The target is a DUF1311 domain-containing protein from Escherichia: MKQIIEKALTVLLMIYAGSAAAEGKVNDLCHIGNRVDKLEITNYPQGYTSPVSIDEGRLNEIYKYKVEITDLDDKESKKIVELLQMDYAEQEENVTNLRWRVNITSYQNKKCDIYFDGFGLCGKINGENVCFRHNEMIRWIESHISVFLHSVNE

The starting binder is a nanobody of 125 residues: QVQLQESGGGLVQAGGSLRLSCTTSGFTSNINSMSWFRQAPGEEREFVGAINLYNGRTDYADSVKGRFTISRDNAKNTFYLQMNSLKTEDTAVYYCAALEIDDGGGSRIEMIIYWGQGTQVTVSS

Modelled complex:
């Protein structure tokens, strides 16, 4: 009985390890260097409904908020590059119900186009369907734009 | 083009006062608000306070309420941050920021955030 249980646990661990074999760091797909020139954020808030699934095209048609941030200093640029070290795993199913777009332009004109679902669990990086193990980027974005969003909703 | 320039930073003893200035140019009717932020070493940038340019209402972070006051000199295109009862934890680079809004007739809101270059405030014990 113990040997059967141990073999089953080993197979489960190999299945999880196999699932994770197509993972990496987000910046391995983005190639953003140490300087960020511009950040553009597009949002369709969680409280808004859509009668159809929200893919990239639809998000860019129906968004409620678009925020452009320029004049980032060195500290903010480094923080964004650090956030791009978050882990991703590829997935085969098309990710829908996208609520966030983050478009990052580097000083060297490299671009990274990242989409998230509303909870930041899955999304797209430069068109590739991915899921995230630990997504700190949405929290960082909200801390930088929530004050401005609050001012316009009053 | 929108430009922001902070000034008035410096060294001050705890319990002291300092007034920062943000001189503006290129503001359009679409500029909705002016804000002050600060960033201490090793920390993320944090909100300090804001003034709405249409109605003059101010809002402040809890950590500075009652000690800091934002005001505007309409004649000089200048905004002020009056900082009283300063503490060592107020040590940071202080930034002003302007928010431009285009609401496009009400269905969506497009924003541009403009930042100044910052001014250092150091509060010694």
């Amino acid at each position: 009985m113990k040997q059967i249980i141990e073999k089953a646990l080993t197979v489960l661990l190999m299945i999880y390890a196999g699932s994770a074999a197509a993972e990496g760091k987000v910046n391995d797909l983005c190639h953003i260097g140490n300087r960020v020139d511009k950040l553009e954020i597009t949002n369709y808030p969680q409280g808004y409904t859509s009668p159809v699934s929200i893919d990239e095209g639809r998000l860019n048609e129906i968004y409620k908020y678009k925020v452009e941030i320029t004049d980032l200093d060195d500290k903010e640029s480094k923080k964004i590059v650090e956030l791009l070290q978050m882990d991703y795993a590829e997935q085969e199913e098309n990710v829908t119900n996208l609520r966030w777009r983050v478009n990052i332009t580097s000083y060297q004109n490299k671009k990274c186009d990242i989409y998230f679902d509303g909870f930041g669990l899955c999304g797209k990086i430069n068109g590739e369907n991915v899921c995230f193990r630990h997504n700190e980027m949405i929290r960082w974005i909200e801390s930088h734009i929530s004050v401005f969003l609050h001012s316009v909703n009053e | 083009q929108v430009q922001l320039q902070e000034s008035g930073g410096g060294l001050v003893q705890a319990g002291g006062s300092l007034r920062l200035s943000c001189t503006t140019s290129g503001f359009t009717s679409n500029i909705n608000s002016m804000s002050w932020f600060r960033q201490a070493p090793g920390e993320e940038r944090e909100f300090v306070g804001a003034i709405n340019l249409y109605n003059g209402r101010t809002d402040y972070a809890d950590s500075v309420k009652g000690r800091f006051t934002i005001s505007r000199d309409n004649a000089k295109n200048t905004f002020y941050l009056q900082m009283n009862s300063l503490k060592t934890e107020d040590t940071a680079v202080y930034y002003c920021a302007a928010l431009e809004i285009d609401d496009g007739g009400g269905s969506r809101i497009e924003m541009i955030i403009y930042w100044g270059q910052g001014t250092q405030v150091t509060v010694s014990s």

The site comprises a target strand, K64 to T70, its flanking residues, and a helical stretch that includes V147, F148 and V152. The binder's CDR3 loop pairs with the strand through backbone hydrogen bonds. Numbering is sequential along each chain and follows no antibody scheme. All structures and outcomes here are computed predictions, plausible but unverified by experiment. Each candidate is made from and compared with the template, meaning the best design so far.

Candidate 1 carries two CDR3 mutations, I101E and R108T. I101 rests against target V152, while R108 hydrogen-bonds to target Y63 and the E61 backbone and lies along Y63 and K64. What is the consequence for target engagement?

Result: Probably far weaker engagement, with no reliable bound pose. A charge beside nonpolar V152 could be responsible, as could the loss of the arginine's bonds; the pair cannot separate them.

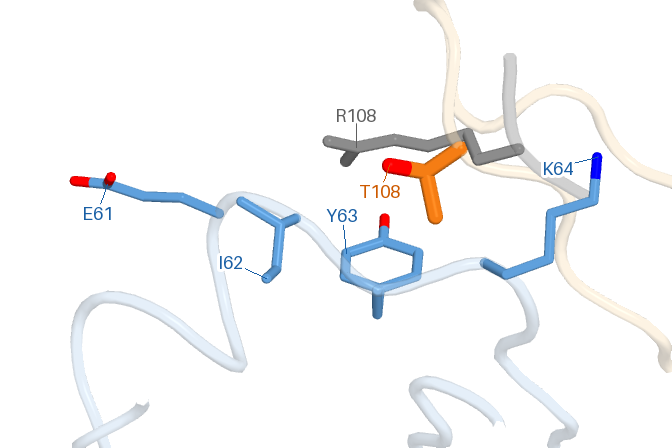
R108T is laid onto the template's pose near target E61, Y63 and K64, with the old side chain gray, the new one orange and target residues blue. Each close-up shows one of several predicted models, with close polar atoms joined by dashes; the text goes by what most predictions agree on, which may be fewer bonds.

Candidate 2 combines L99I and I113T in CDR3. Both original residues touch target F148, and I113 also contacts V67 and I69 and pairs its backbone with E68. Do these mutations compromise recognition of the target?

Result: Yes, predicted recognition is severely compromised, and no convincing complex emerges. Threonine brings a hydroxyl into a nonpolar cluster, and isoleucine branches closer to the backbone than leucine. Either might upset the fit around F148.

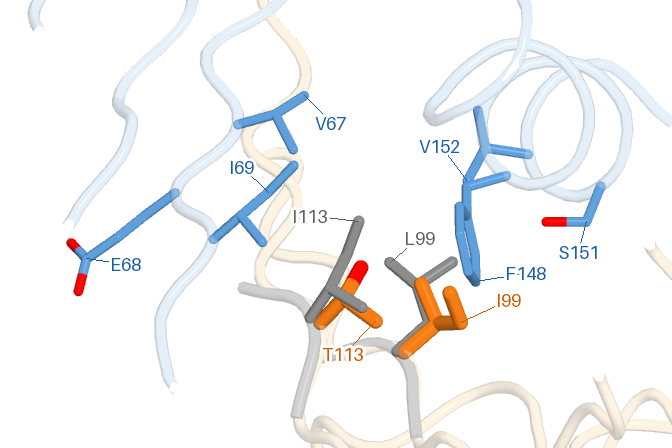
L99I and I113T are laid onto the template's pose near target V67, E68, I69 and F148.

Candidate 3 makes G106E, at a CDR3 glycine that only grazes target K64. If built, would it beat the template at binding?

Result: Probably not; it is expected to fall far short, and its placement is uncertain. So slight a contact does not explain this. The loop may need a backbone shape that glycine adopts more easily than glutamate.

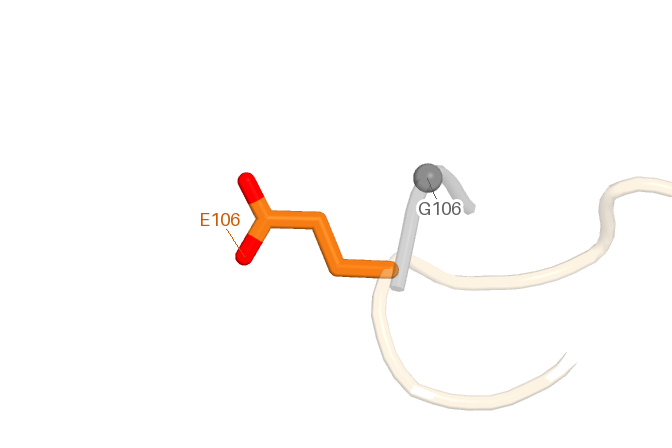
G106E is laid onto the template's pose, with no target residue close enough to draw.

Candidate 4 makes I101V, removing one carbon from a CDR3 side chain that meets target V152. Does this tend to improve or spoil binding?

Result: It tends to improve predicted binding. Valine still reaches V152, and binder M111 now touches it too, although the salt bridge from binder E44 to target K79 is lost. A smaller nonpolar residue may let the loop settle more snugly around V152. I101V enters the template.

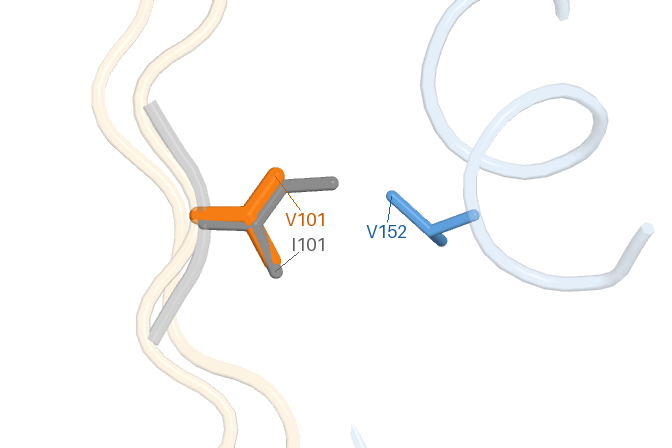
I101V is shown beside target V152.

Candidate 5 makes R108L alone, replacing the arginine that bonds to target Y63 and the E61 backbone and leans on Y63 and K64. Is this deleterious to binding?

Result: Yes, it is predicted to be highly deleterious, leaving no dependable pose. Leucine offers nonpolar surface but has no charge or side-chain hydrogen bonds, which suggests that the arginine's long reach and polar tip matter.

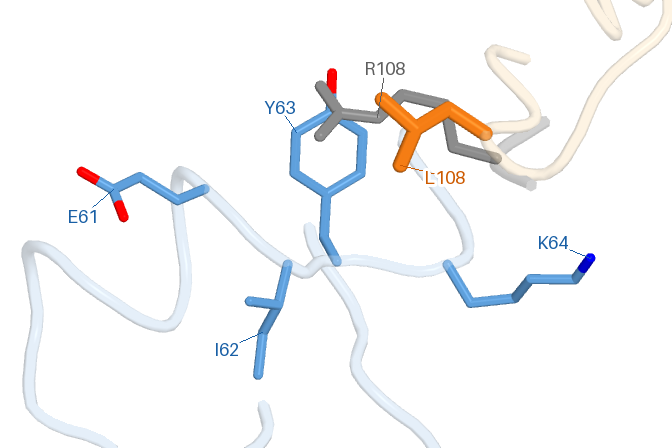
R108L is laid onto the template's pose near target E61, I62, Y63 and K64.

Candidate 6 makes N32H in CDR1, where the asparagine only brushes target S151. Does this favour binding or disfavour it?

Result: The prediction is that it favours binding. Histidine sits against S151, perhaps because its larger ring spans a gap that asparagine leaves open. The gain comes despite lost packing between binder Y95 and target D73, and between binder I113 and target I69. N32H joins I101V in the template.

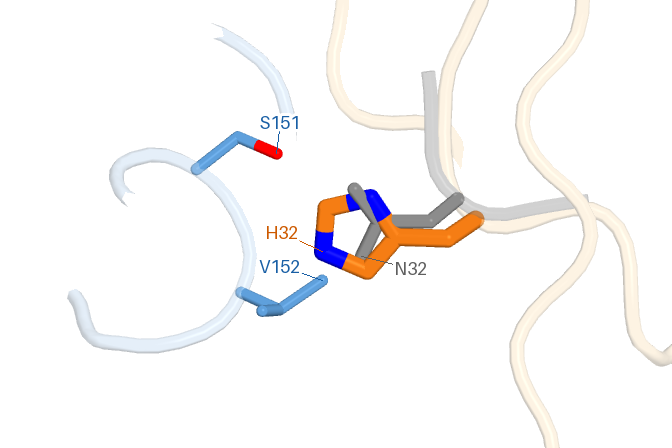
N32H is shown beside target S151 and V152.

Candidate 7 makes M111E in CDR3. The methionine lies among target Y65, V67, L149 and V152, and its backbone pairs with K66 and E68. What happens to target engagement?

Result: Probably much weaker engagement, with no credible bound arrangement. Glutamate would have to shed water to enter this largely nonpolar pocket between strand and helix, which is likely to be costly.

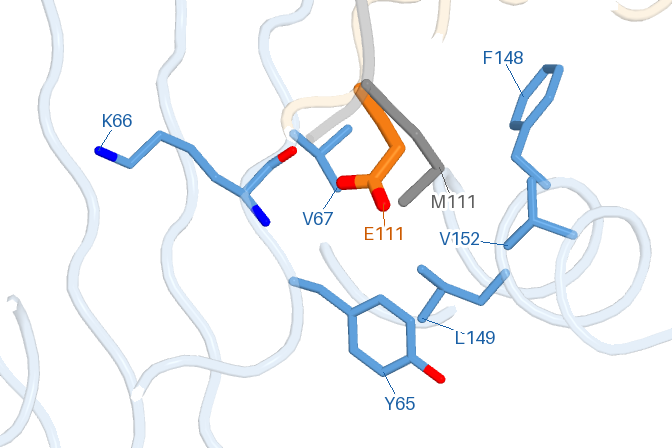
M111E is laid onto the template's pose near target Y65, V67, L149 and V152.

Candidate 8 combines R108L and E110F in CDR3. Both original side chains hydrogen-bond to target Y63, and R108 also reaches K64 and the E61 backbone. Does the pair compromise recognition?

Result: Yes, modelled recognition suffers greatly, and the binder cannot be placed with confidence. Neither new side chain can make the original hydrogen bonds to Y63. Since R108L is already very damaging alone, this shows only that E110F does not rescue it.

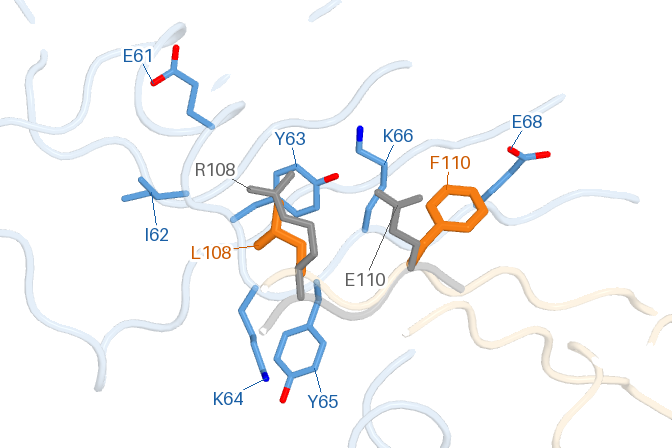
R108L and E110F are laid onto the template's pose near target E61, Y63, K64 and K66.

Candidate 9 combines L99K and Y114I in CDR3. L99 presses against target F148, whereas Y114 only skims T70 and D71. Assuming it were built, would it outbind the template?

Result: Probably not; it would fall well short, and no trustworthy pose is found. A charged lysine against the F148 ring is a plausible cause, but the loss of the aromatic residue at 114 may also contribute.

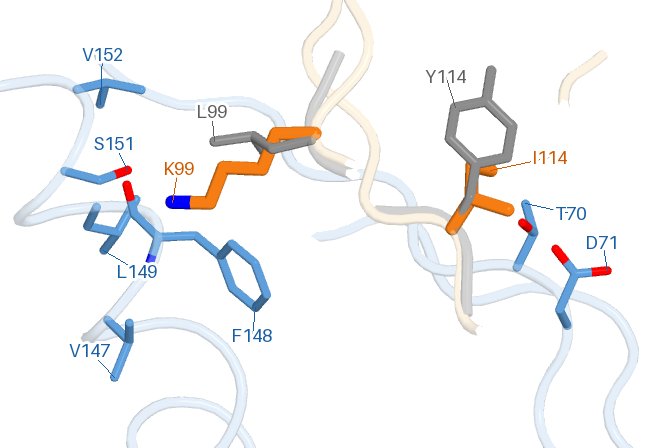
L99K and Y114I are laid onto the template's pose near target T70, D71 and F148.

Candidate 10 makes S107G, at a CDR3 serine whose backbone hydrogen-bonds to target K64. Would you expect this to improve or spoil binding?

Result: It is predicted to do neither. Glycine keeps the backbone bond, which may be why the side chain is dispensable. Binder R108 loses its hydrogen bond to target Y63 and its packing against K64, and binder D59 comes near the like-charged target E154, all without evident net cost. The template keeps S107.

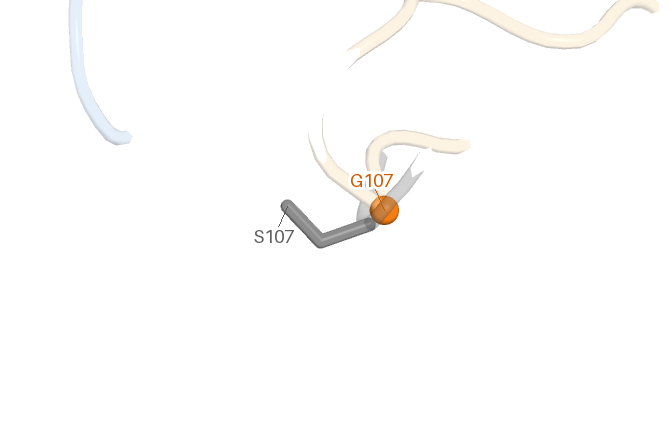
S107G is shown with no target residue close enough to draw.

Candidate 11 makes R108I, placing a branched nonpolar residue where arginine contacts target Y63, K64 and the E61 backbone. Is this deleterious?

Result: Yes, computed binding is far poorer, with no well-defined complex. Like leucine and threonine, isoleucine lacks the arginine's reach and charge. Since candidate 10 tolerates losing the hydrogen bond to Y63, the bond to the E61 backbone or the positive charge may matter more.

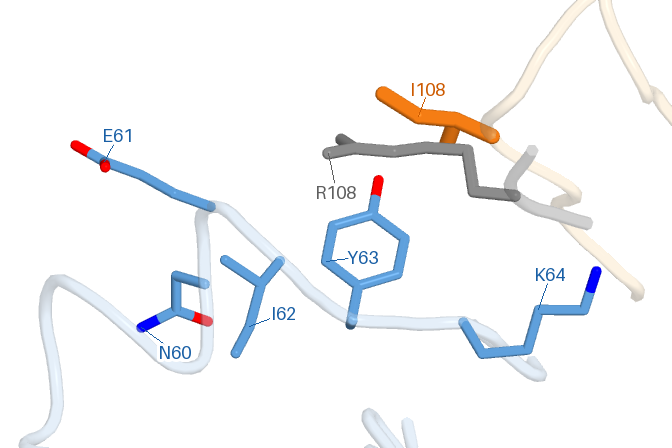
R108I is laid onto the template's pose near target N60, E61, Y63 and K64.

Candidate 12 combines Y54S in CDR2 with D103R in CDR3. Neither original residue makes a lasting contact with the target. Does the pair favour binding or disfavour it?

Result: It favours modelled binding. R103 hydrogen-bonds to the backbone of target V152, while S54 still has no steady partner. Arginine is longer than aspartate and can donate hydrogen bonds, which may explain the gain, although neither mutation is tested alone. Both enter the template.

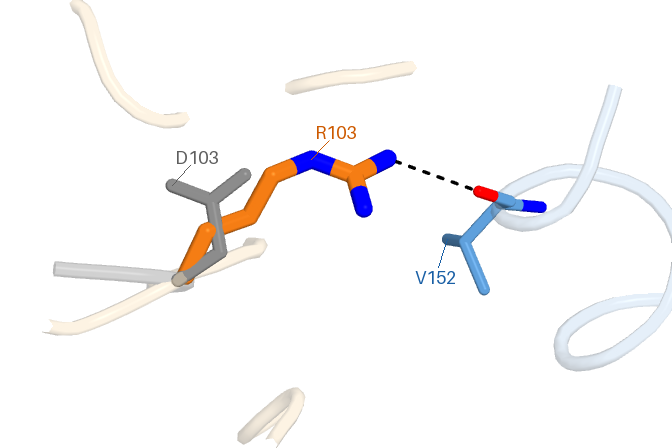
D103R is shown beside target V152.

Candidate 13 makes M111P. The methionine fills the space among target Y65, V67, L149 and V152 while its backbone bonds to K66 and E68. What consequence do you predict for engagement?

Result: Probably far weaker engagement, and no reliable pose remains. Proline lacks the backbone NH used in strand pairing and is too short to fill the pocket. Together with M111E, this suggests a need for an extended nonpolar side chain on a regular strand.

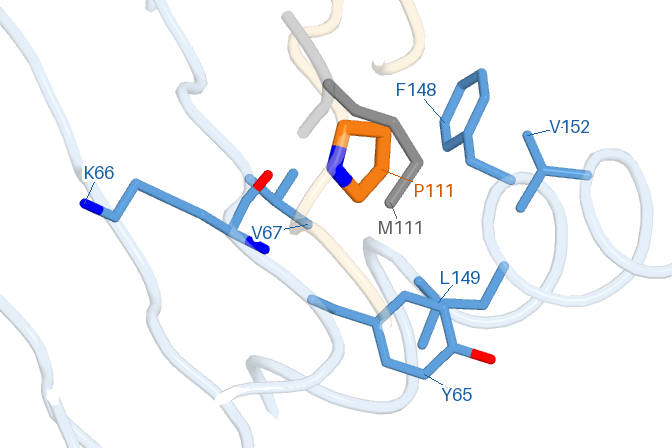
M111P is laid onto the template's pose near target Y65, K66, V67 and L149.

Candidate 14 makes I109T in CDR3. The isoleucine touches target K64, Y65 and V152, and its backbone pairs with K64 and K66. Does this compromise recognition?

Result: Yes, predicted recognition is compromised, though less drastically than by M111P. Threonine keeps the backbone bonds and the Y65 contact but no longer packs against K64 or V152. Strand pairing seems to need support from nonpolar side-chain contact.

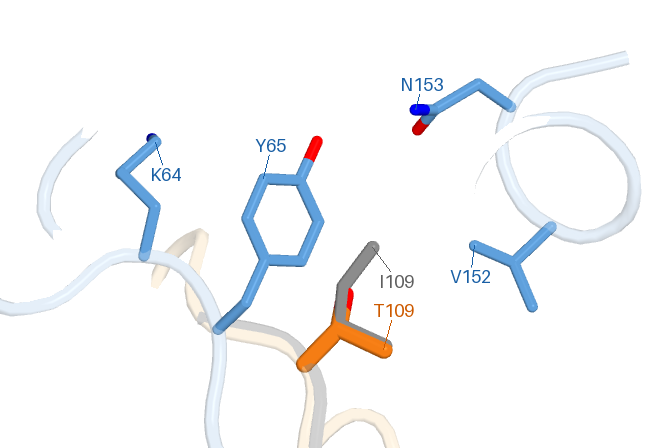
I109T is shown beside target K64, Y65, V152 and N153.

Candidate 15 makes L99F, exchanging the CDR3 leucine against target F148 for an aromatic residue. If built, would it beat the template?

Result: Probably not; its expected binding is far worse, with no convincing placement. Two aromatic rings can pack well, but there may be too little room here. All three replacements of L99 are consistent with a need for leucine's shape, though only this one is tested alone.

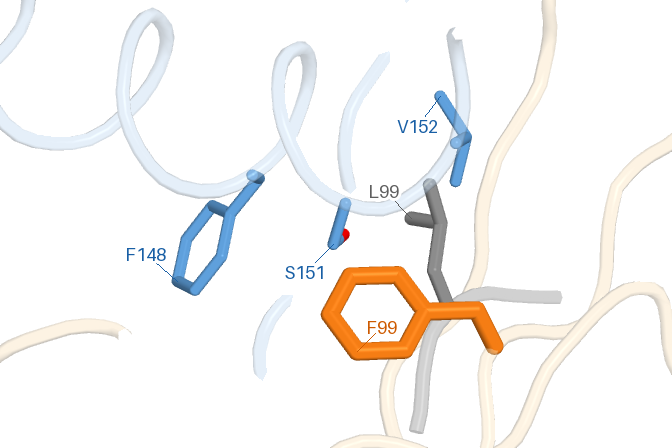
L99F is laid onto the template's pose near target F148, S151 and V152.

Candidate 16 makes Y114F, removing the hydroxyl from a CDR3 tyrosine in marginal contact with target T70 and D71. Does this tend to improve or spoil binding?

Result: It seems to do neither in the prediction. Phenylalanine makes the same faint contacts, so the hydroxyl probably adds little. The template keeps Y114.

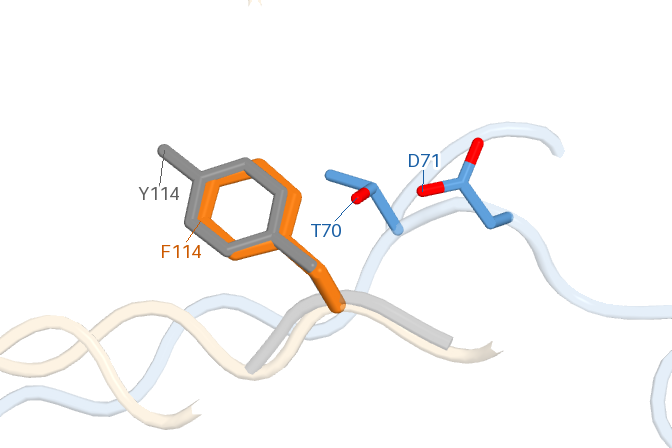
Y114F is shown beside target T70 and D71.

Candidate 17 combines S35V in CDR1 with I112V in CDR3. S35 scarcely reaches target F148, and I112 lies against E68. Is the pair deleterious to binding?

Result: Yes, it is predicted to be strongly deleterious. The binder shifts, and neither valine holds a steady contact. Binder H32 and V101 lose their packing against target S151 and V152, respectively, and binder R45 loses its salt bridge to target D73. Added bulk at 35 or reduced reach at 112 could cause the shift.

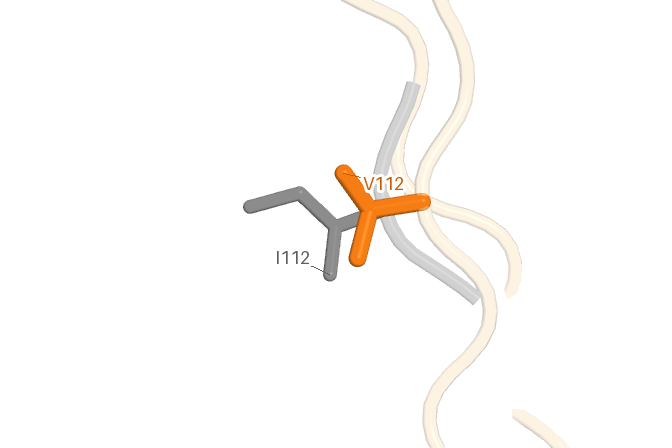
I112V is shown with the template laid onto the candidate's pose and no target residue close enough to draw.

The best design overall is candidate 12, which carries N32H, Y54S, I101V and D103R and is predicted to bind far better than the start. Its sequence is: QVQLQESGGGLVQAGGSLRLSCTTSGFTSNIHSMSWFRQAPGEEREFVGAINLSNGRTDYADSVKGRFTISRDNAKNTFYLQMNSLKTEDTAVYYCAALEVDRGGGSRIEMIIYWGQGTQVTVSS

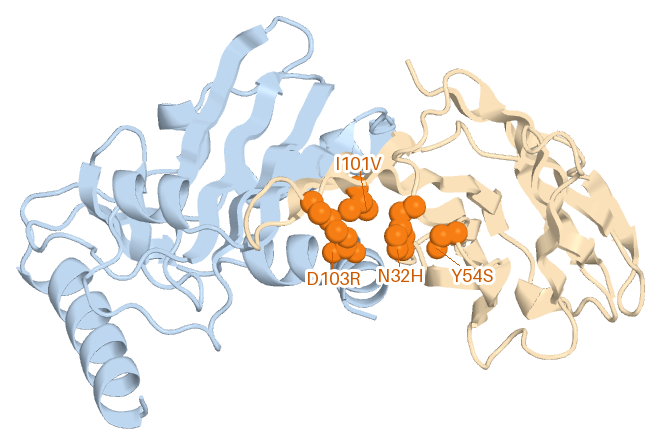
The whole final complex is shown with the target pale blue, the binder pale orange and the side chains that differ from the start as orange spheres.

The predictions favour a binder whose CDR3 pairs with the target strand through the backbones of residues 109, 111 and 113. Their nonpolar side chains, isoleucine, methionine and isoleucine, bridge the strand and the helix. Around target F148 they favour leucine at binder position 99, with framework F37 and W115 also touching that ring. Near target S151 and V152, they favour histidine at 32 and a compact valine at 101.

Among the polar contacts, the predictions favour arginine at binder position 108, reaching target E61 and Y63. Arginine at 103, bonded to the target V152 backbone, is favoured at least in company with Y54S. The binder's serine side chain at 107 and hydroxyl at 114 appear optional.

In the binder, the predictions argue against glutamate or proline at 111, threonine at 109, phenylalanine at 99, aliphatic residues at 108 and glutamate in place of G106. They also disfavour charge at 99 or 101, threonine at 113 and valines at 35 and 112, though that evidence comes only from paired mutations.